# Substitutions in a minibinder against Ribonuclease H

Target, Ribonuclease H: MGIVVWTDGLCEPVNPGGIACYGWVAYRDGIKVDEGWGRVVEGPSATNNVAEYQAVIEALQWLFASGYAGEPVELRSDSRLVVCQLSGEYAVRSERIRPLYDRARAFLSRFQRLRLVWVPREQNVQADSLSRRAYLEQTT

Starting minibinder, 68 residues: ELYEFLSGPFGPAMQKEMARIVREELADDPNAPPADSDDEALALVDYLTPEQRRRLRRRLRRYQRRLQ

A model of the two together, with the target as the first chain:
């Protein structure tokens, strides 16, 4: 079964320009083992894909720190841009995205059996609830 | 800089126009990701080159003046 991590980012109430927040949740053999969420940035640098990249980076960081770099890992995102840029299918042309892409690629290179997989948004409920939770904490 | 157009009094209209311009900027790019909805198009602001972003800003500024 291995490790499965779901990631999500959002930028609310406007994209671009709102508050970018991330969430991720990790399962080992179908059992939730950890989760994280937080604020990324607000204002001119905030986009939903900045948040999605940060969610992936935070998940990779947790996976590495937890000792899973040598195990089968499936990392899930509902951002087609992020998944396809990291796979090499889409070009990286934005100066804002480039440093996030580079950080994510650097982490990815440390994993022996990791698959980054696109998932439909409606299947990514748990990670979405965490990114939403992070956002709501900013507005209260 | 783009966020300034969305935080003003015409935010919703500016968002729709931004999506329209992004689709136009990418219309001739055979490798560009699909942008069938406004939300998809707005996500592709992160795919634009610096030159495309500069053109987007100029067109948004022009459009904003017409709304005023």
């Amino acid at each position: 079964m291995g490790i499965v991590v779901w990631t999500d980012g959002l930028c609310e109430p406007v994209n671009p320009g709102g508050i970018a927040c991330y969430g991720w949740v990790a399962y080992r053999d179908g059992i939730k083992v950890d989760e994280g969420w937080g604020r990324v940035v607000e204002g001119p640098s905030a986009t939903n894909n900045v948040a999605e990249y940060q969610a992936v980076i935070e998940a990779l960081q947790w996976l590495f720190a937890s000792g899973y770099a040598g195990e089968p890992v499936e990392l899930r995102s509902d951002s087609r841009l992020v998944v396809c840029q990291l796979s090499g299918e889409y070009a990286v042309r934005s100066e804002r995205i480039r440093p996030l892409y580079d950080r994510a690629r650097a982490f990815l290179s440390r994993f022996q059996r990791l698959r980054l997989v696109w998932v439909p948004r409606e299947q990514n409920v748990q990670a979405d609830s965490l990114s939403r939770r992070a956002y709501l904490e900013q507005t209260t | 800089e783009l966020y300034e157009f969305l935080s003003g009094p015409f935010g919703p209209a500016m968002q729709k126009e931004m999506a329209r311009i992004v689709r136009e900027e990418l219309a001739d790019d055979p490798n560009a990701p699909p942008a069938d909805s406004d939300d998809e198009a707005l996500a592709l602001v992160d795919y634009l080159t610096p030159e495309q972003r500069r053109r987007l800003r100029r067109r948004l500024r022009r459009y904003q003046r017409r709304l005023q």

The target site combines an exposed loop around V14 and P16, a helical patch including N49, L81 and I97, and a loop running from Y90 to the positively charged R93 and R96. All structures and binding effects here come from computed models, not measurements. Each variant is built from and compared with the working design, the best so far. Residues belong to the binder unless marked as the target's.

## Y3F and T49I

Y3 in helix 1 rests on target G17 and P44, and loop residue T49 on target R93. What happens when both lose their hydroxyls?

Predicted affinity decreases, and no reliable binding pose emerges. Either hydroxyl might matter, but the pair cannot be separated.

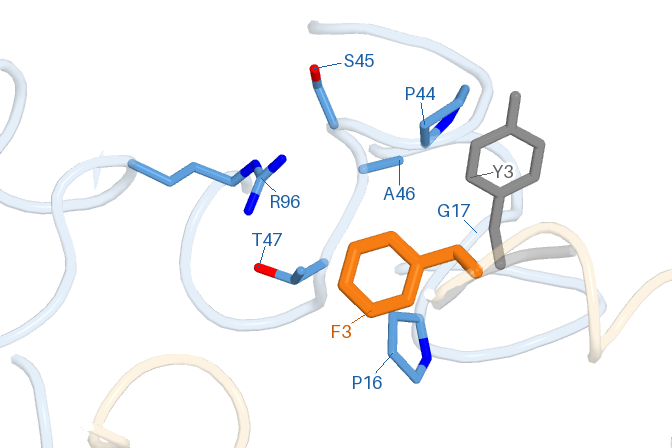
Y3F near target P16, G17 and P44, with the old side chain gray, the new one orange and target residues blue. Each close-up shows one of several predicted models, with close polar atoms joined by dashes; the text follows the consensus of the predictions, so the two can differ.

## D29N and A43K

Loop residue D29 forms a salt bridge with target R93, while the backbone of A43 in helix 3 hydrogen-bonds to target N49. How does a more positive binder fare?

It is expected to be a weaker binder, and its placement is uncertain. Removing an acid and adding lysine plausibly suits this arginine-bearing site poorly.

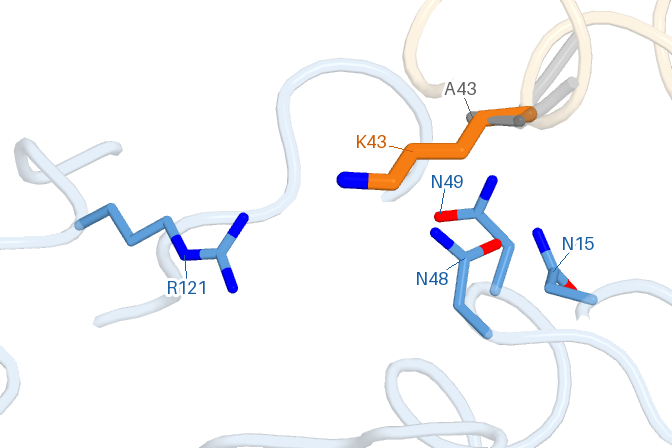
A43K, overlaid on the earlier pose, near target N15, N48, N49 and R121.

## Y3E and A43V

Can glutamate replace Y3 against target G17 and P44, while valine replaces A43 at target N49?

Predicted affinity is essentially unchanged, so the starting design stays. Both positions keep their contacts, and D46 gains a hydrogen bond to target N49. Apparently neither original side chain is indispensable.

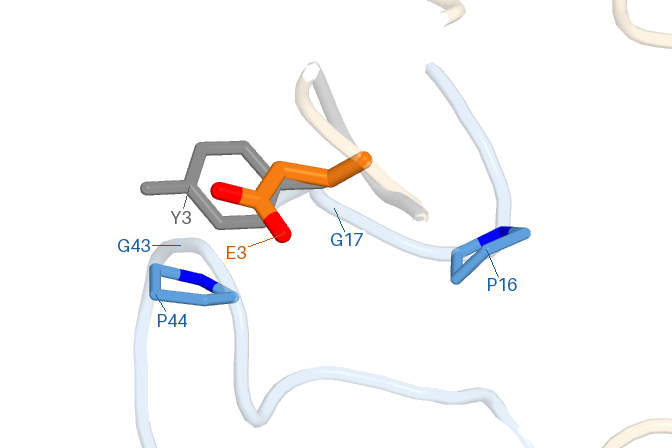
Y3E near target P16, G17, G43 and P44.

## L6F and R53M

L6 in helix 1 touches target P16, and R53 in helix 4 lies near the like-charged target R96. What do phenylalanine and methionine do here?

The pair is predicted to stabilize the complex greatly, and this becomes the working design. F6 covers target V14 as well as P16, while the neutral M53 only grazes target R96. Broader hydrophobic contact and relief of repulsion could both contribute.

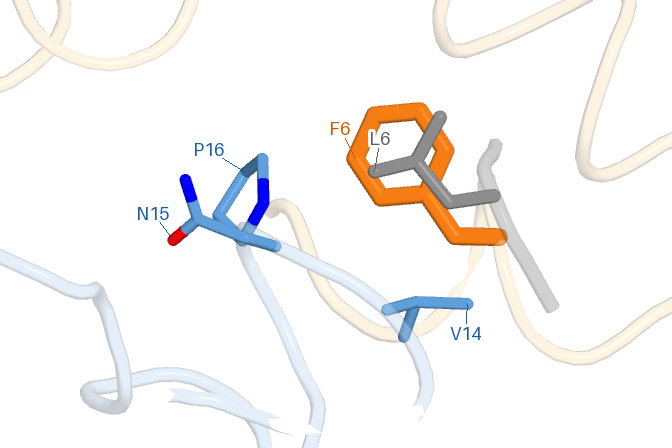
L6F near target V14, N15 and P16.

## D46N and L48E

D46 in helix 3 hydrogen-bonds to target T47, lies against target N49 and I97, and forms a salt bridge with target R96. Loop residue L48 skims target R93 and S94. Can the negative charge move from 46 to 48?

Predicted affinity decreases sharply, with no dependable pose. Asparagine cannot form the salt bridge, and E48 may be poorly placed to replace it.

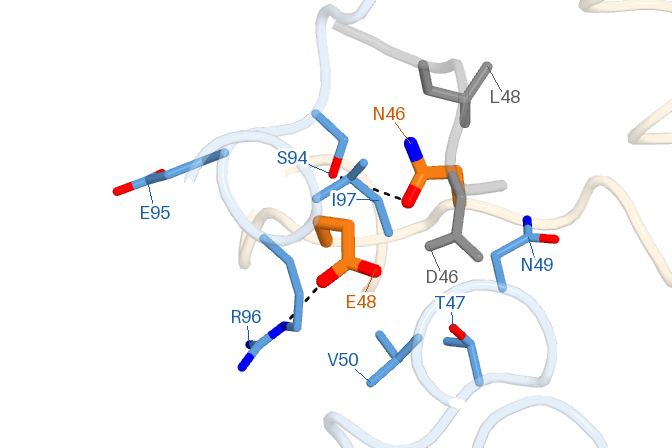
D46N and L48E near target T47, N49, S94, R96 and I97.

## P34V and Y47K

Loop residue P34 brushes target Y90. Y47 in helix 3 lies against target L81, A91 and R93, with a backbone hydrogen bond to the last. Will valine and lysine serve?

A much weaker binder is expected, and the model finds no convincing pose. Lysine probably fits badly between nonpolar groups and an arginine, though losing proline may also loosen the loop.

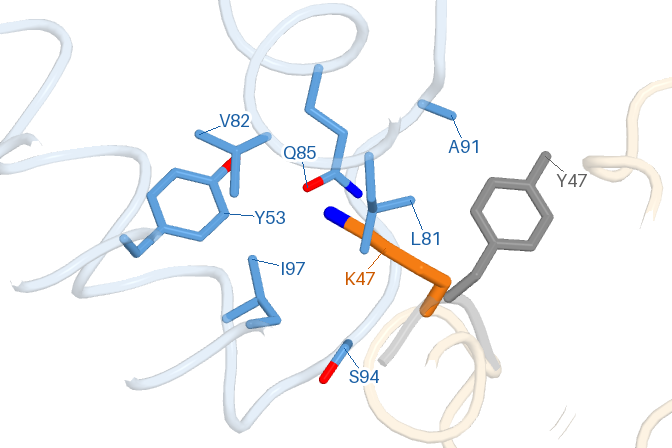
Y47K, overlaid on the earlier pose, near target L81, Q85, A91 and I97.

## L2F and M18L

L2 in helix 1 and M18 in helix 2 both contact target P16. Does it matter which hydrophobic side chains surround that proline?

Predicted affinity increases, and both substitutions are carried forward. F2 and L18 still meet target P16, so any gain may lie in fit: aromatic rings stack well on proline, and leucine is less flexible than methionine.

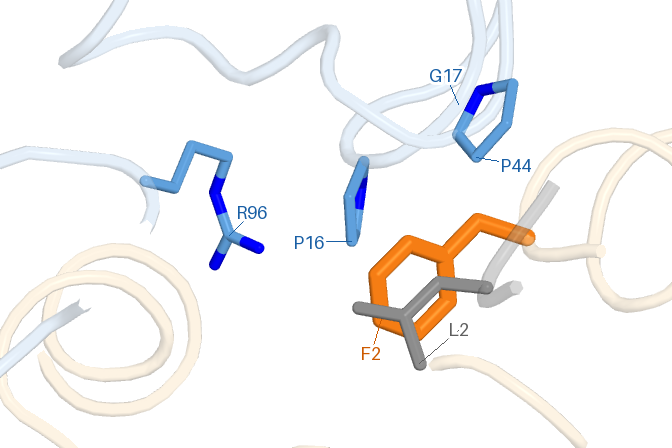
L2F near target P16, G17, P44 and R96.

## F2L and Q15Y

F2 sits on target P16, and Q15 in helix 2 hydrogen-bonds to the backbone of target N15. What if leucine returns and the ring goes to position 15?

This is predicted to destabilize the complex. L2 still touches target P16, and Y15 keeps the hydrogen bond while adding packing on target N15. The result fits a preference for F2 without isolating it.

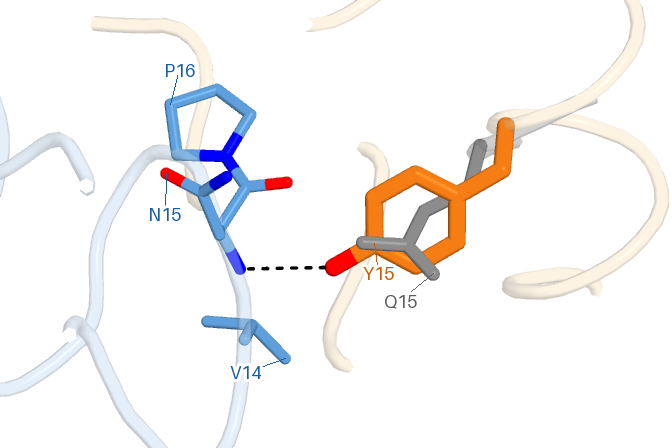
Q15Y near target V14, N15 and P16.

## Y3I and D46N

Y3 now touches target V14 and G17, while D46 bridges to target R96. How does asparagine at 46 fare with a different partner?

The variant is expected to be a far weaker binder and has no trustworthy pose. D46N is shared with an earlier large loss, which points to the missing charge, although I3 may contribute.

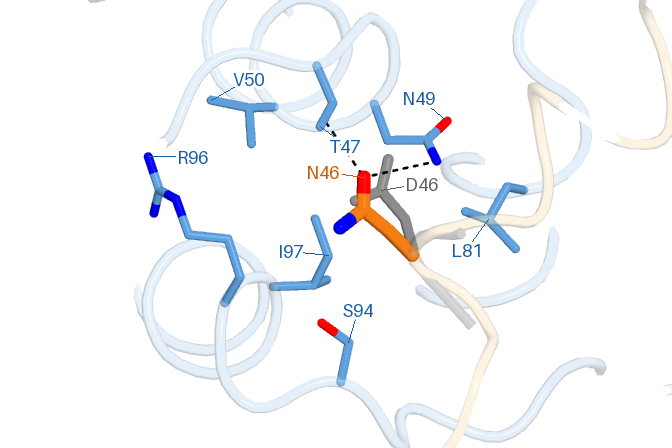
D46N near target T47, N49, R96 and I97.

## L42G and M53A

L42 in helix 3 only grazes target N15, as M53 does target R96. Can such peripheral side chains be trimmed?

Predicted affinity decreases. The binder shifts, A53 has no lasting target contact, and Y3 and Q15 lose their hold on the target's V14–G17 loop, despite new packing on target Y90. Glycine may weaken the helix that positions the interface.

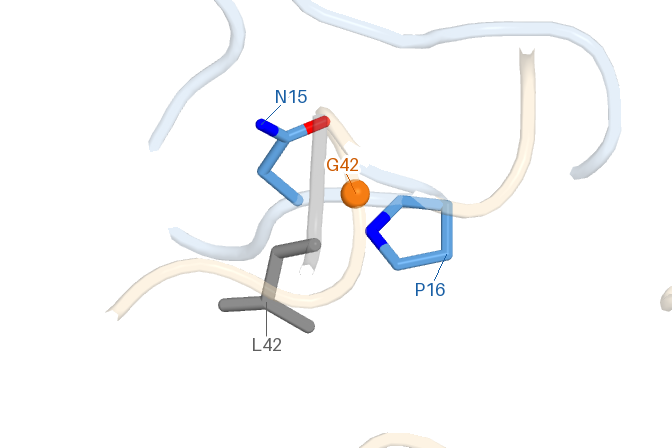
L42G near target N15 and P16.

## F6M and L44W

F6 covers target V14 and P16, while L44 in helix 3 hardly reaches target L81. What follows from methionine at 6 and tryptophan at 44?

The complex is predicted to be destabilized. W44 reaches target R80, L81 and Y90, but M6 only skims target P16, and Y3, P33 and Y47 each lose packing. The new contacts seem not to repay those given up.

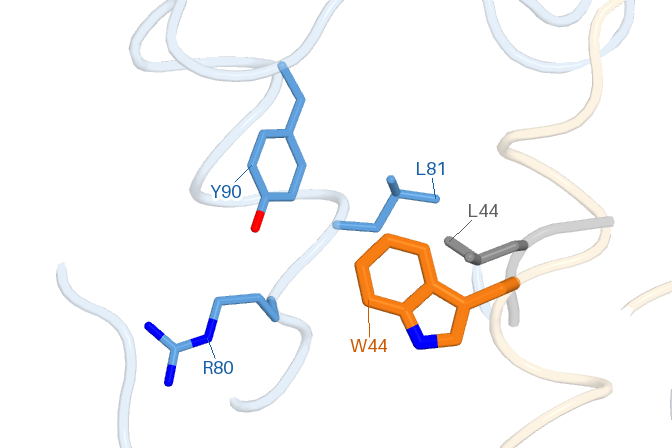
L44W near target R80, L81 and Y90.

## P33L and V45S

Loop residue P33 leans on target Y90, and V45 in helix 3 makes a backbone hydrogen bond to target R96. Are leucine and serine tolerated?

A large decrease in affinity is predicted, with no settled pose. Serine retains the backbone groups, so lost loop rigidity or poorer internal packing may be responsible.

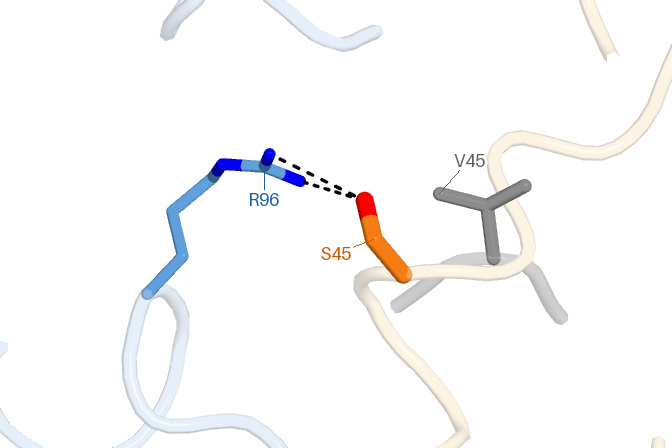
V45S near target R96.

## E1L and D46E

E1 at the chain's tip brushes target P44, and D46 engages target T47, N49, R96 and I97. With leucine at the tip, can a longer acid serve at 46?

The pair is predicted to destabilize the complex severely, leaving its pose unresolved. Since E1 is peripheral, the likelier cause is that glutamate's extra carbon misplaces the charge.

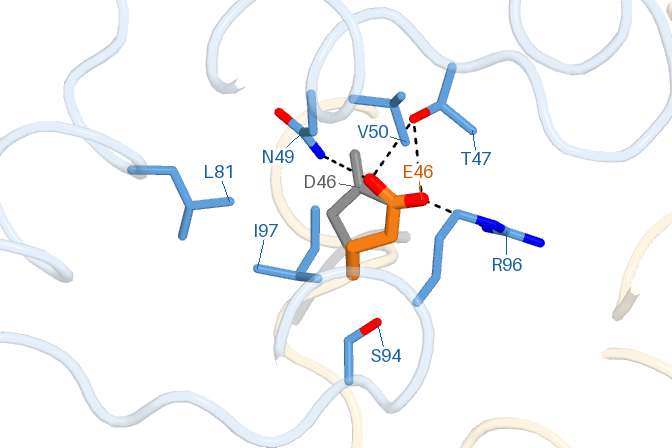
D46E near target T47, N49, R96 and I97.

## A43F and Y47W

A43 bonds through its backbone to target N49, and Y47 lies on target L81, A91 and R93. What do larger side chains do on this helix?

Predicted affinity decreases steeply. F43 keeps its bond and adds packing on target N48, but W47 loses target A91 and the backbone bond to target R93. The added bulk may keep helix 3 from seating well.

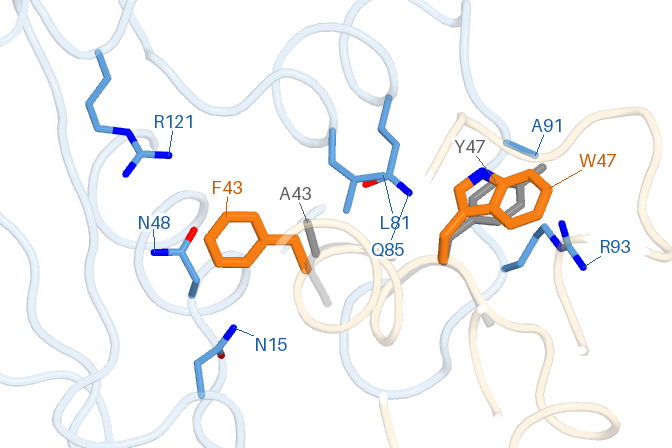
Y47W and A43F near target N48, L81, A91 and R93.

## E1F and L26F

E1 lightly touches target P44, as does L26 in helix 2 with target R93. How do phenylalanines behave at these edges?

This variant is expected to be a much weaker binder. Both rings stay marginal, while Y47 and Q52 lose hydrogen bonds to target R93. F26 may disturb that arginine's surroundings.

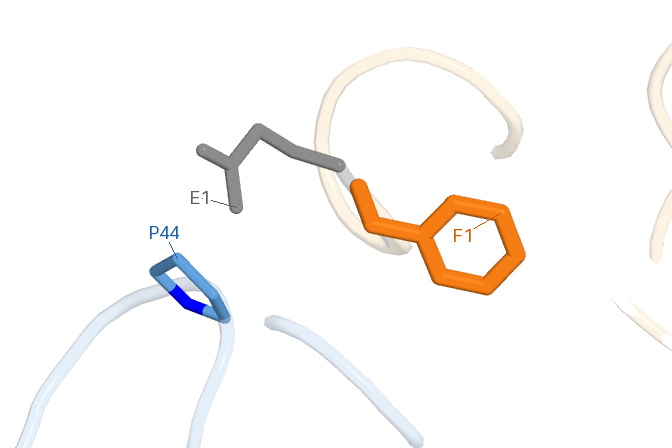
E1F near target P44.

## A43Y and D46M

A43 and D46 both meet target N49, with D46 also bonding to target T47 and R96. Can bulkier, uncharged residues take over?

Strong destabilization is predicted, and no credible pose appears. Methionine cannot reproduce aspartate's polar bonds, and Y43 may add crowding.

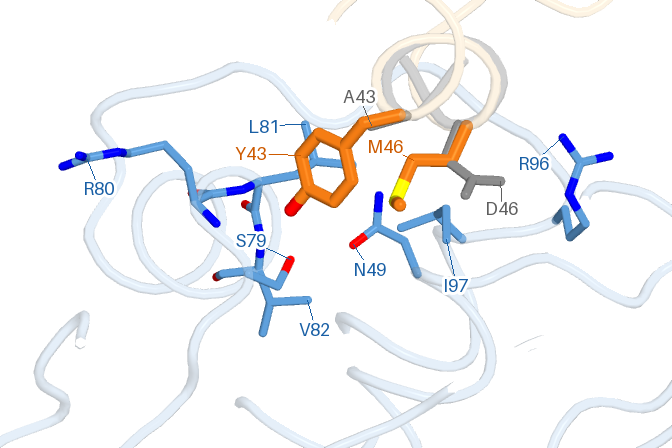
D46M and A43Y, overlaid on the earlier pose, near target N49, L81, R96 and I97.

## P33W and R57D

P33 contacts target Y90, and R57 in helix 4 sits near the like-charged target R96. What comes of a larger ring and a reversed charge?

Predicted affinity decreases greatly. W33 reaches target L81 as well as Y90, but D57 finds no stable partner, Y3 leaves target V14, and Y47 leaves target A91. Losing proline may again alter the loop.

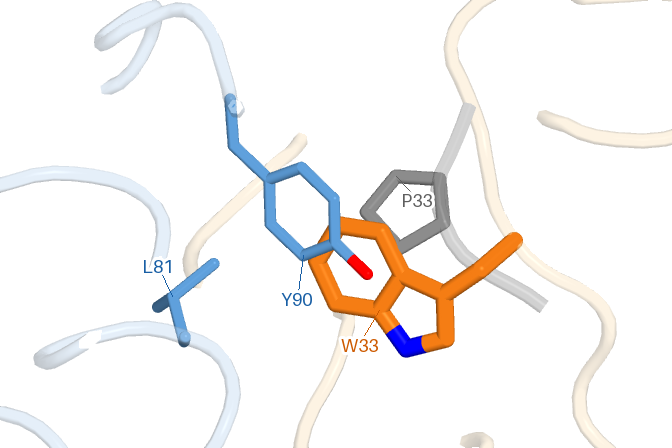
P33W near target L81 and Y90.

## L48I and Q64R

L48 skims target R93 and S94, while Q64 in helix 4 has no persistent target contact. Do isoleucine and arginine make a difference?

A stronger binder is expected, and both substitutions are kept. I48 remains marginal and R64 stays off the target, while Y3 loses target G17 and Y47 its backbone bond to target R93. The contacts do not explain the gain.

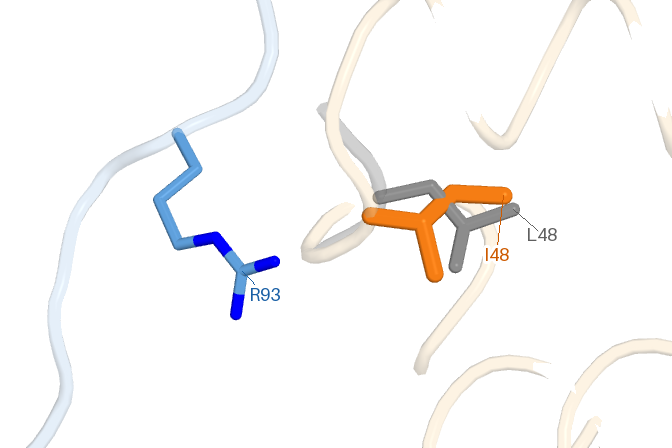
L48I near target R93.

## The resulting design

The best design overall carries L2F, L6F, M18L, L48I, R53M and Q64R, and is predicted to bind far more strongly than the start, with a confidently modelled interface.

Its sequence: EFYEFFSGPFGPAMQKELARIVREELADDPNAPPADSDDEALALVDYITPEQMRRLRRRLRRYRRRLQ

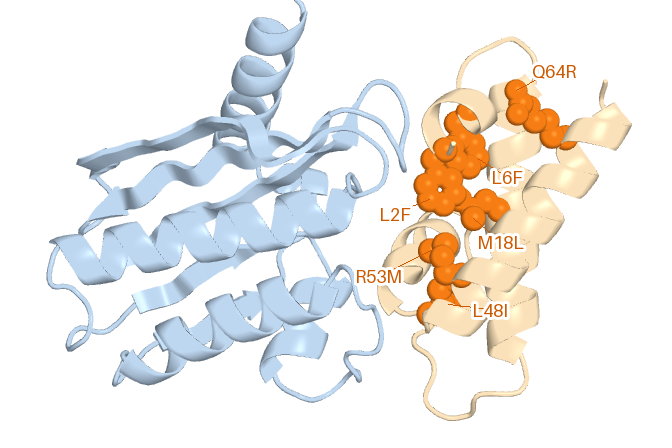
The final complex, with the target pale blue, the binder pale orange and side chains that differ from the start as orange spheres.

## What this target wants

The predictions favor hydrophobic cover for target V14 and P16, supplied by F2, F6 and L18. On helix 3 they favor a short acid, D46, between target T47 and R96, tyrosine at 47 against target A91 and R93, and a small residue at 43. They also support keeping P33 on target Y90, D29 and Q52 as polar partners for target R93, and a neutral methionine at 53.

They argue against replacing D46, even with glutamate or asparagine, putting lysine or large rings at 43, and adding bulk merely to gain contacts. Because substitutions come in pairs, each single-position preference remains an inference.